Fitting a nanobody to a Colwellia STAS/SEC14 protein

A leucine on one of the target's helices faces both the framework and the CDR3 loop of a nanobody. The target is a STAS/SEC14 domain-containing protein from unclassified Colwellia. Every structure and binding verdict here comes from computation, with no experiment behind it.

Target sequence: MIQKFASHGQCQLTLDNNIIIIDAEGPWNVEFFKQMHANLQQVVLENFININYGIIVILKGETLATQEGLDYHLYKVKHGTAKAIAINMIHSSFALTTQLEFEAVYKKAGIKNKFFSDTPTAKQWLEKELVSL

Starting nanobody: EVQLVESGGGLVQPGGSLTLSCAASGFTSSNDIRAWYRQAPGKKRELVAGIERDGKAMYMDSVKGRFTISRDNAKNSVYLQMNSLRAEDTAVYYCAALVIYNGVYEPYWGQGTLVTVSS

Predicted complex (target, then binder):
């Protein structure tokens, strides 16, 4: 099989109770977001059907996305079921641009979001959001 | 209140030079990122250059070798030296800061300064 547009970027998903932790190293194209959202959907279907959950994304490296990638990401997040998303940018080389672009995506999608410099603070915020219905 | 005030914009001929300045007040974080963005008519705002508190700079490819970002932490100021200007550099230039308060990133933006490159 010949792959004409390879995925750019890497991610790993782990669980911490009702929080899905996504480690993602940029930069990202649309093929990356397709793979990441497919993996996320599987985790949600296996663990969180009709259960409130939050997401922490830990961004590393050149945390920039193509416009096509951001548009696809918006579409998937808008139709997703996460209660809130926390973004840890401490390892990002492009934190200001990343926040500008991804905050716009999350606001358009209608998901509560906030940007952090450490995972413990992000987790504390998400736990608070998860108890409010 | 945090304020970012840009200055130094104006009209310049192609091949010319300008220096933009951004004075900041109202924050004293020891860990902030400063940047210049620009927005041309009908386009989205785009990064031009960024600089960390320690002086580590980065540039978008379209301006590498022509623009230089620098900062003076004692004056809480950031500068953009723009050389070899081209018509496509025409835009409103925005100063930005990304500051960390208690583990949360807070972005701040200036009002912008117009740079016009035209013969």
């Amino acid at each position: 099989m010949i792959q004409k547009f390879a995925s750019h970027g890497q991610c790993q998903l782990t669980l911490d109770n009702n929080i899905i932790i996504i480690d993602a190293e940029g930069p990202w194209n649309v093929e990356f977001f397709k793979q990441m959202h497919a993996n996320l959907q599987q985790v949600v279907l296996e663990n969180f059907i009709n259960i409130n959950y939050g997401i922490i994304v830990i961004l590393k490296g050149e945390t920039l996305a193509t416009q096509e990638g951001l548009d696809y990401h918006l579409y998937k997040v808008k139709h997703g079921t996460a209660k809130a998303i926390a973004i840890n940018m401490i390892h990002s080389s492009f934190a200001l641009t990343t926040q500008l672009e991804f905050e716009a995506v999350y606001k358009k999608a209608g998901i509560k979001n906030k940007f952090f410099s450490d995972t413990p603070t992000a987790k504390q915020w998400l736990e608070k959001e998860l108890v409010s219905l | 209140e945090v304020q970012l005030v840009e200055s130094g914009g104006g009209l310049v001929q192609p091949g010319g030079s300008l220096t933009l300045s951004c004075a900041a007040s109202g924050f004293t974080s020891s860990n902030d990122i400063r940047a210049w963005y620009r927005q041309a008519p009908g386009k989205k705002r785009e990064l031009v250059a960024g600089i960390e508190r320690d002086g580590k700079a980065m540039y978008m490819d379209s301006v590498k070798g022509r623009f230089t970002i620098s900062r003076d932490n004692a004056k809480n100021s950031v500068y953009l030296q723009m050389n070899s200007l081209r018509a496509e550099d025409t835009a409103v230039y925005y100063c930005a800061a990304l500051v960390i308060y208690n583990g949360v990133y807070e972005p701040y933006w200036g009002q912008g300064t117009l740079v016009t490159v035209s013969s």

Numbering runs sequentially along each chain, not by an antibody scheme, and residues are the nanobody's unless marked as the target's. Each candidate is compared with the parent, the best design so far.

In CDR3, A96 rests against target L96. Is the A96M candidate predicted to bind more strongly? No, it appears comparable, so the parent stays. Methionine only grazes target L96 and Q99. I33 and A35 now meet target L96, while Y37 trades its packing there and its hydrogen bonds to target T97 for a bond to target L96's backbone. These shifts may cancel.

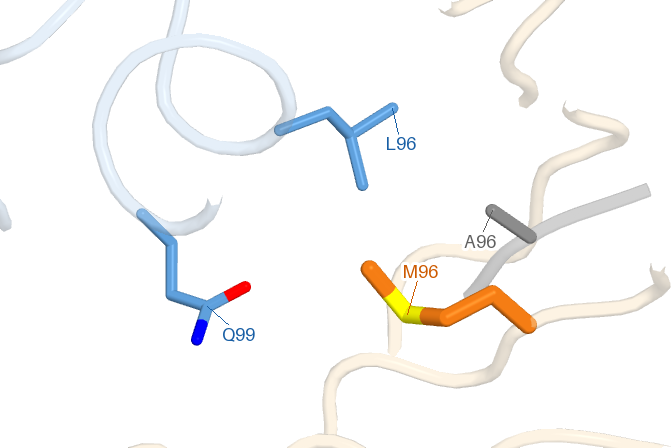
A96M beside target L96 and Q99, with the old side chain gray, the new one orange and target residues blue. In every panel, a dashed line is a polar contact in that particular model; the text follows the consensus of the predictions, so the two can differ.

L98 lies against target A95 and L96, and I100 against target S117. Would L98M+I100L bind more weakly than the parent, or more strongly? Far more weakly, the model predicts. No reliable binding arrangement emerges, so contacts cannot explain why such mild changes cost so much.

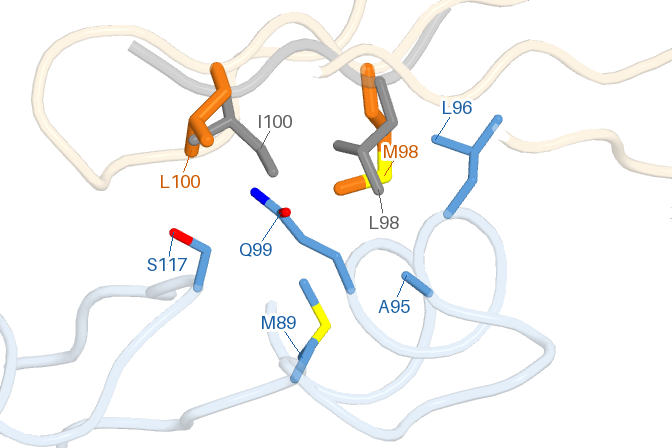
L98M+I100L near target A95, L96 and S117.

Y105 touches target M89, F115, F116 and S117, and pairs its backbone with that of target F115. What does L98I+Y105I do to the complex? It is predicted to weaken it greatly. The nanobody's placement becomes uncertain. Isoleucine branches close to the backbone and may fit poorly at either position.

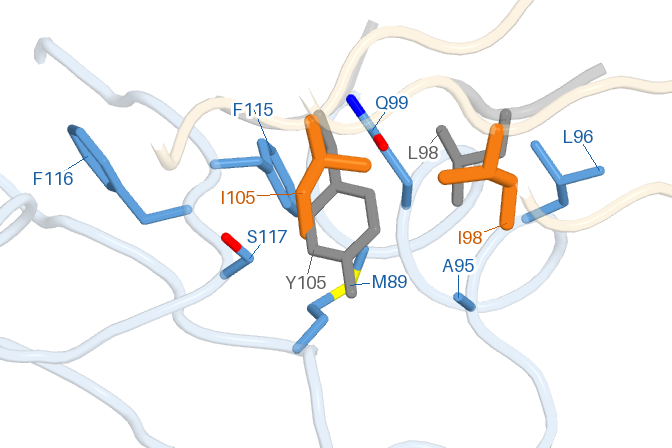
L98I+Y105I with target M89, A95, L96 and F115.

Y105E changes that tyrosine alone. Is this candidate a stronger or weaker binder than the parent? Much weaker, by prediction, with no dependable model of the complex. Glutamate probably suffers for bringing a charge to the greasy patch around target M89 and F115.

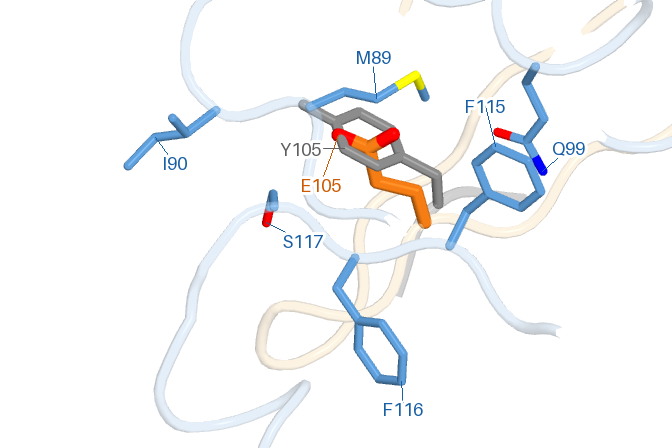
Y105E among target M89, F115, F116 and S117.

A96 contacts target L96, A97 merely brushes it, and G103's backbone hydrogen-bonds to target S117. Is A96Y+A97L+G103T enhancing, neutral or detrimental for affinity? Severely detrimental, as computed. No clear docking remains. Three larger side chains could crowd or reshape CDR3, but none can be singled out.

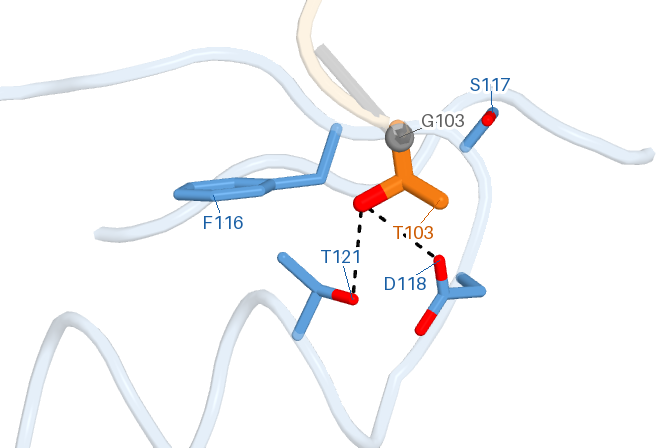
G103T near target F116, S117, D118 and T121.

V104 sits against K114 and F116 on a target strand. Is V104D predicted to bind more strongly? No, it appears to bind far more weakly, and its position is unresolved. Despite the nearby target lysine, aspartate likely sacrifices valine's nonpolar packing and its preference for an extended backbone.

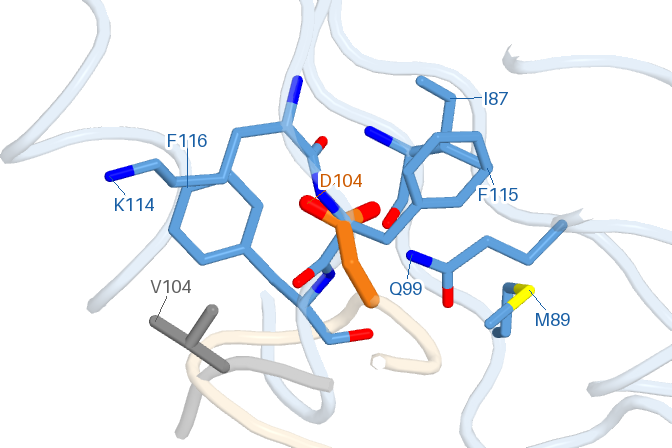
V104D laid onto the parent's pose, near target K114, F115 and F116.

P107 touches target Q99, close to Y105's patch. Would Y105W+P107D bind more weakly or more strongly? Much more weakly is the expectation. There is no trustworthy structure to inspect; the larger ring, the added charge or the loss of proline's rigidity could each contribute.

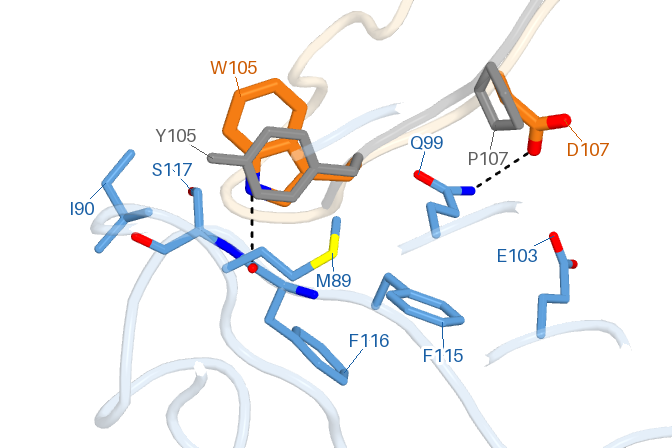
Y105W+P107D with target M89, Q99, E103 and F115.

I100 and Y105 both reach target S117. What does I100L+Y105F do to the strength of the complex? It weakens it sharply in the model, leaving no credible placement. An isomer swap and a lost hydroxyl are small differences, and the contacts offer no explanation.

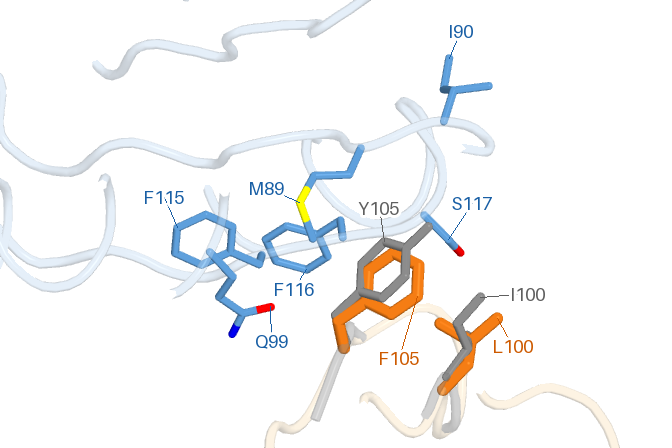
I100L+Y105F beside target M89, F115 and S117.

Y105P changes the residue whose backbone pairs with target F115. Is this a stronger or weaker binder? Far weaker, computationally, and the geometry is left in doubt. Proline lacks an amide hydrogen and constrains the chain, so it probably disrupts strand pairing while also removing the aromatic ring.

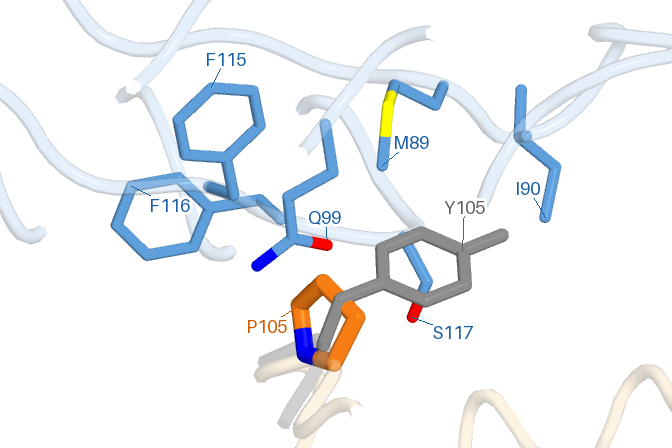
Y105P facing target M89, F115 and F116.

A96 meets target L96, and G103 bonds to target S117. How should A96I+G103W be classed: enhancing, neutral or detrimental? Detrimental to predicted affinity. I96 touches target L96 and L100, while W103 keeps the backbone bonds and reaches target D118 and T121. However, L47 leaves target F94 and Y37 loses its bond to target T97's backbone, suggesting that added bulk shifts the framework.

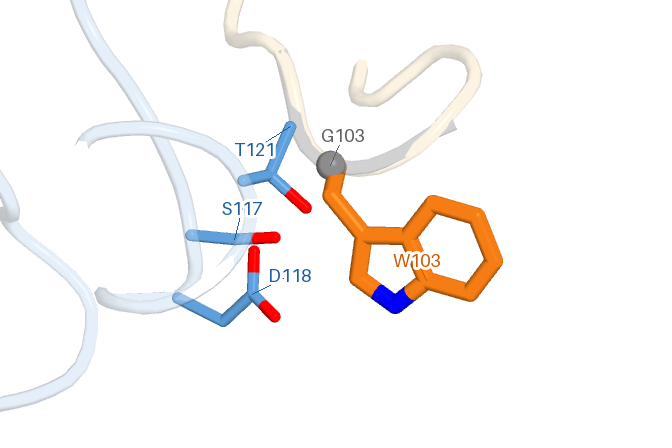
G103W with target S117, D118 and T121.

G103 and Y105 make backbone bonds to target S117 and F115, respectively. Is G103P+Y105F predicted to bind more strongly? No, it appears far weaker, and no convincing complex forms. Proline may distort the backbone pairing, although its effect is not isolated.

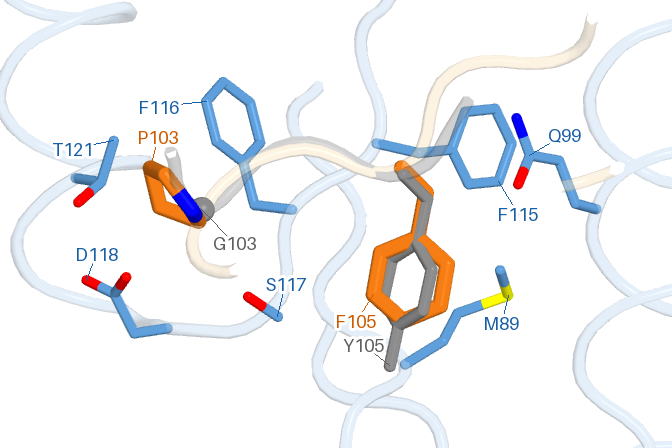
G103P+Y105F along target F115, F116, S117 and D118.

In CDR2, E52 has no lasting target contact, and M58 leans on target F94. Would E52D+M58K bind more weakly or more strongly? More strongly, the model suggests, and it becomes the parent. K58 hydrogen-bonds to target S93's backbone, framework R45 meets target L100, and D52 still lacks a steady partner. A hydrogen-bond donor may suit this target loop, though either change could be responsible.

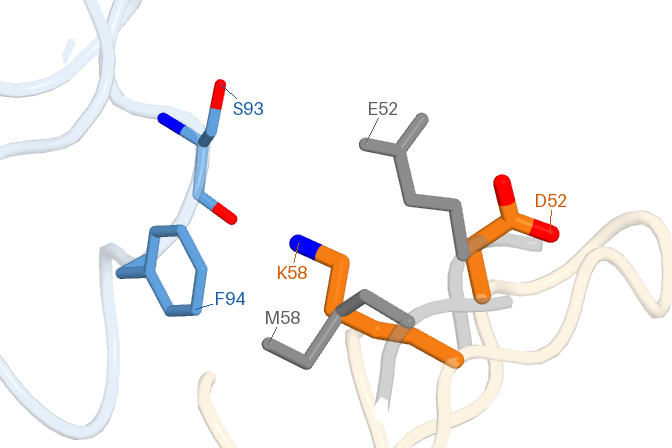
E52D+M58K near target S93 and F94.

K56 and A57 make no consistent contact, while I100 touches target S117. What does K56R+A57L+I100L do to the complex? It strengthens it, by prediction, and all three changes carry forward. L100 still touches target S117, and R56 and L57 have no steady partners, so contacts do not explain the gain. Leucine at 100, present in two earlier losses, is evidently acceptable in this setting.

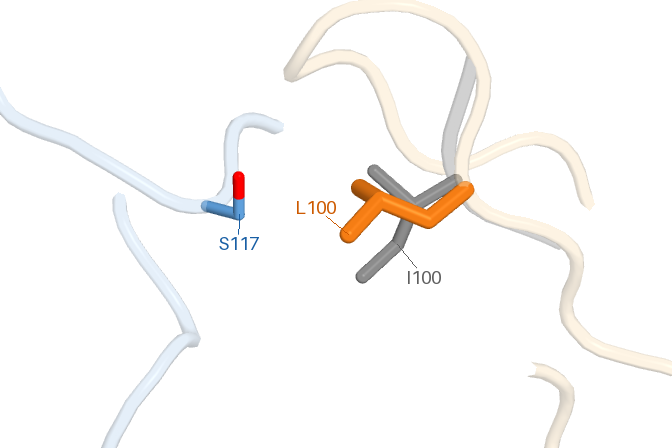
I100L beside target S117.

K58 bonds to target S93, while V104 and Y105 line the target strand. Is K58S+V104W+Y105T a stronger or weaker binder? Much weaker, as modelled. S58 loses the bond, and W104 keeps valine's partners. T105 retains target M89 and the backbone pairing and bonds to target Q99, but stops packing against target F115, F116 and S117. That loss may matter, as may K44's broken salt bridge to target E101 and E106's approach to the like-charged target E103.

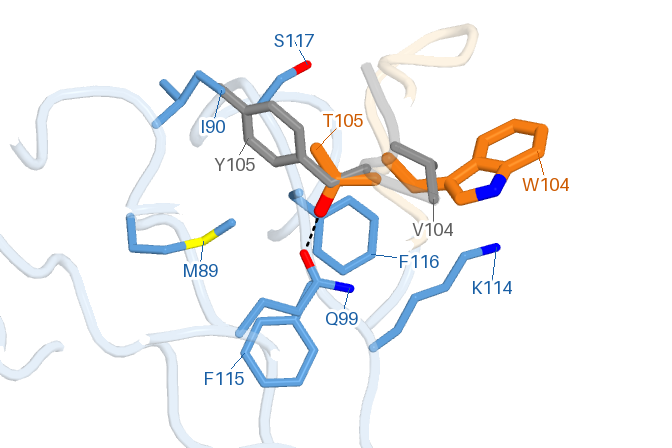
V104W+Y105T with target M89, Q99, K114 and F116.

In CDR1, I33 only skims target A95 and L96. Is I33D enhancing, neutral or detrimental? Enhancing for computed affinity, making this the new parent. D33 hydrogen-bonds to the backbones of both target residues and packs against target L96. They begin a helix, where free amide groups welcome a negative charge, so aspartate probably caps it. D52 also gains target F94 and R53 bonds to target S92's backbone, while Y37 moves from target L96 to target L100.

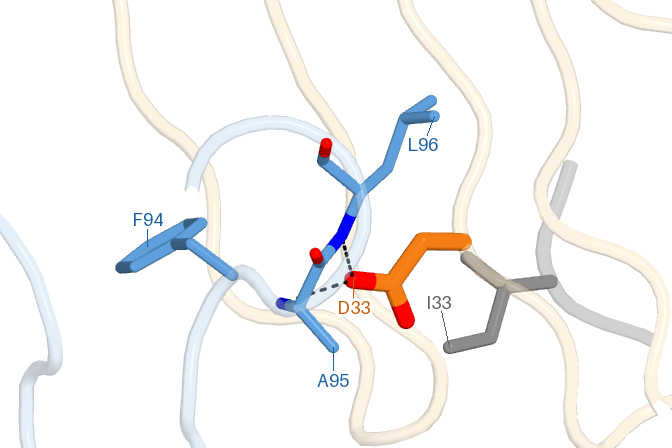
I33D next to target F94, A95 and L96.

R53 now bonds to the backbones of target I90 and S92, while L100 and G103 meet target S117. Is R53E+L100Q+G103W predicted to bind more strongly? No, it appears weaker. Q100 bonds to target S117 and W103 reaches target D118 and T121, but E53 loses hold of the loop. Glutamate cannot donate hydrogen bonds to backbone carbonyls, a plausible cause, though tryptophan at 103 also features in an earlier loss.

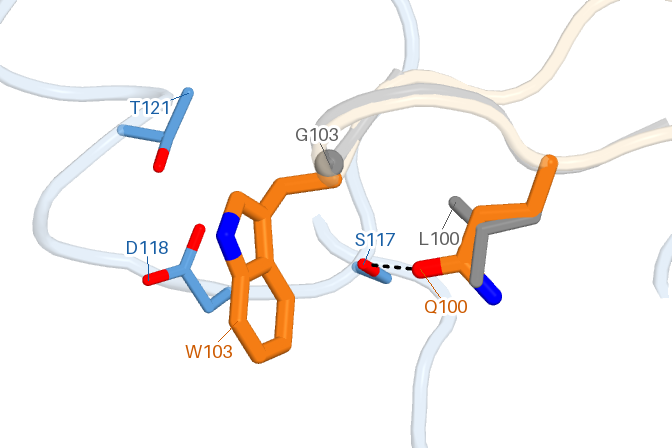
L100Q+G103W near target S117, D118 and T121.

R53 holds that loop, and Y105 covers its patch around target M89. Would R53G+Y105A bind more weakly or more strongly? More weakly, according to the prediction. G53 has no steady contact. A105 keeps backbone bonds to target Q99 and F115 and still touches target F115 and F116, but loses target M89 and S117. Either trimmed side chain could account for the decline.

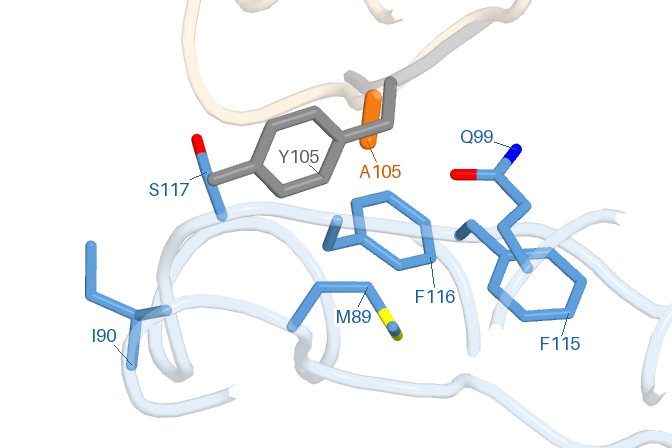
Y105A among target M89, Q99, F115 and F116.

R53K+Y105F changes the same loop and strand contacts. What does it do to the complex? Nothing notable is predicted, and the parent stays. K53 keeps the bond to target S92, though not target I90, and F105 preserves all of tyrosine's contacts. The hydroxyl seems dispensable here, although combinations containing Y105F fare badly on the starting nanobody.

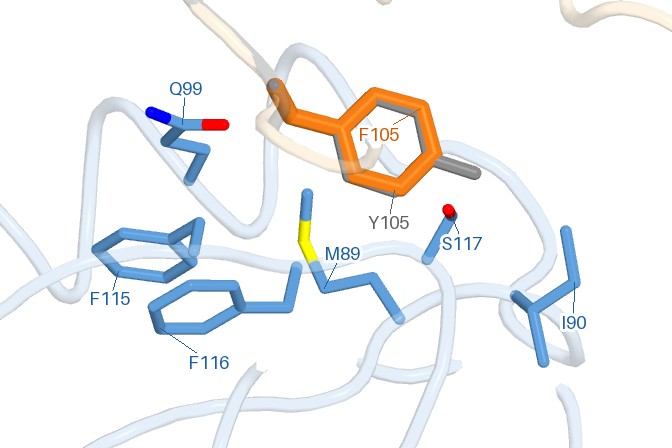
Y105F among target M89, F115, F116 and S117.

The best design overall is I33D+E52D+K56R+A57L+M58K+I100L, with a confidently modelled interface and far better predicted binding than the start.

Final nanobody: EVQLVESGGGLVQPGGSLTLSCAASGFTSSNDDRAWYRQAPGKKRELVAGIDRDGRLKYMDSVKGRFTISRDNAKNSVYLQMNSLRAEDTAVYYCAALVLYNGVYEPYWGQGTLVTVSS

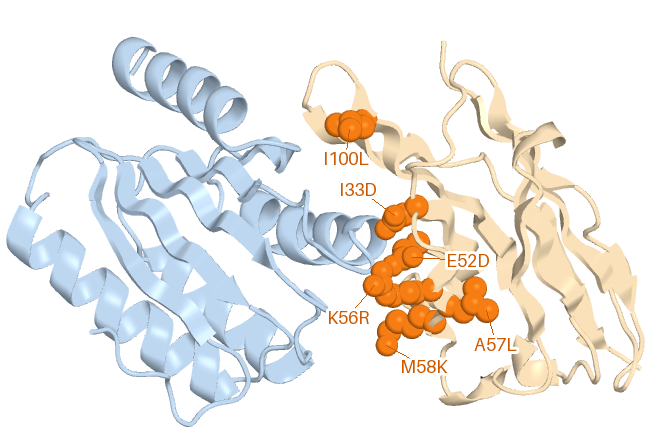
The final complex, with the target pale blue, the nanobody pale orange and side chains that differ from the start as orange spheres.

The predictions favor polar partners for the target's exposed backbone. Aspartate at 33, facing target A95 and L96, is the only gain traced to a single change. A positive donor at 53, arginine or apparently lysine, suits the loop at target S92. In the final model D52, R56 and K58 surround target F94, with K58 also touching target L64, though their separate contributions are unknown.

Elsewhere the predictions favor nonpolar packing: A96 and L98 against target L96, and Y37, P107 and W109 against target L100. Along the target strand they favor glycine at 103, valine at 104 and tyrosine at 105, or phenylalanine in the improved background, with backbone bonds to target F115 and S117 intact. They disfavor aspartate at 104 and glutamate or proline at 105 and, less certainly because other changes come along, larger residues at 103 or losing the donor at 53.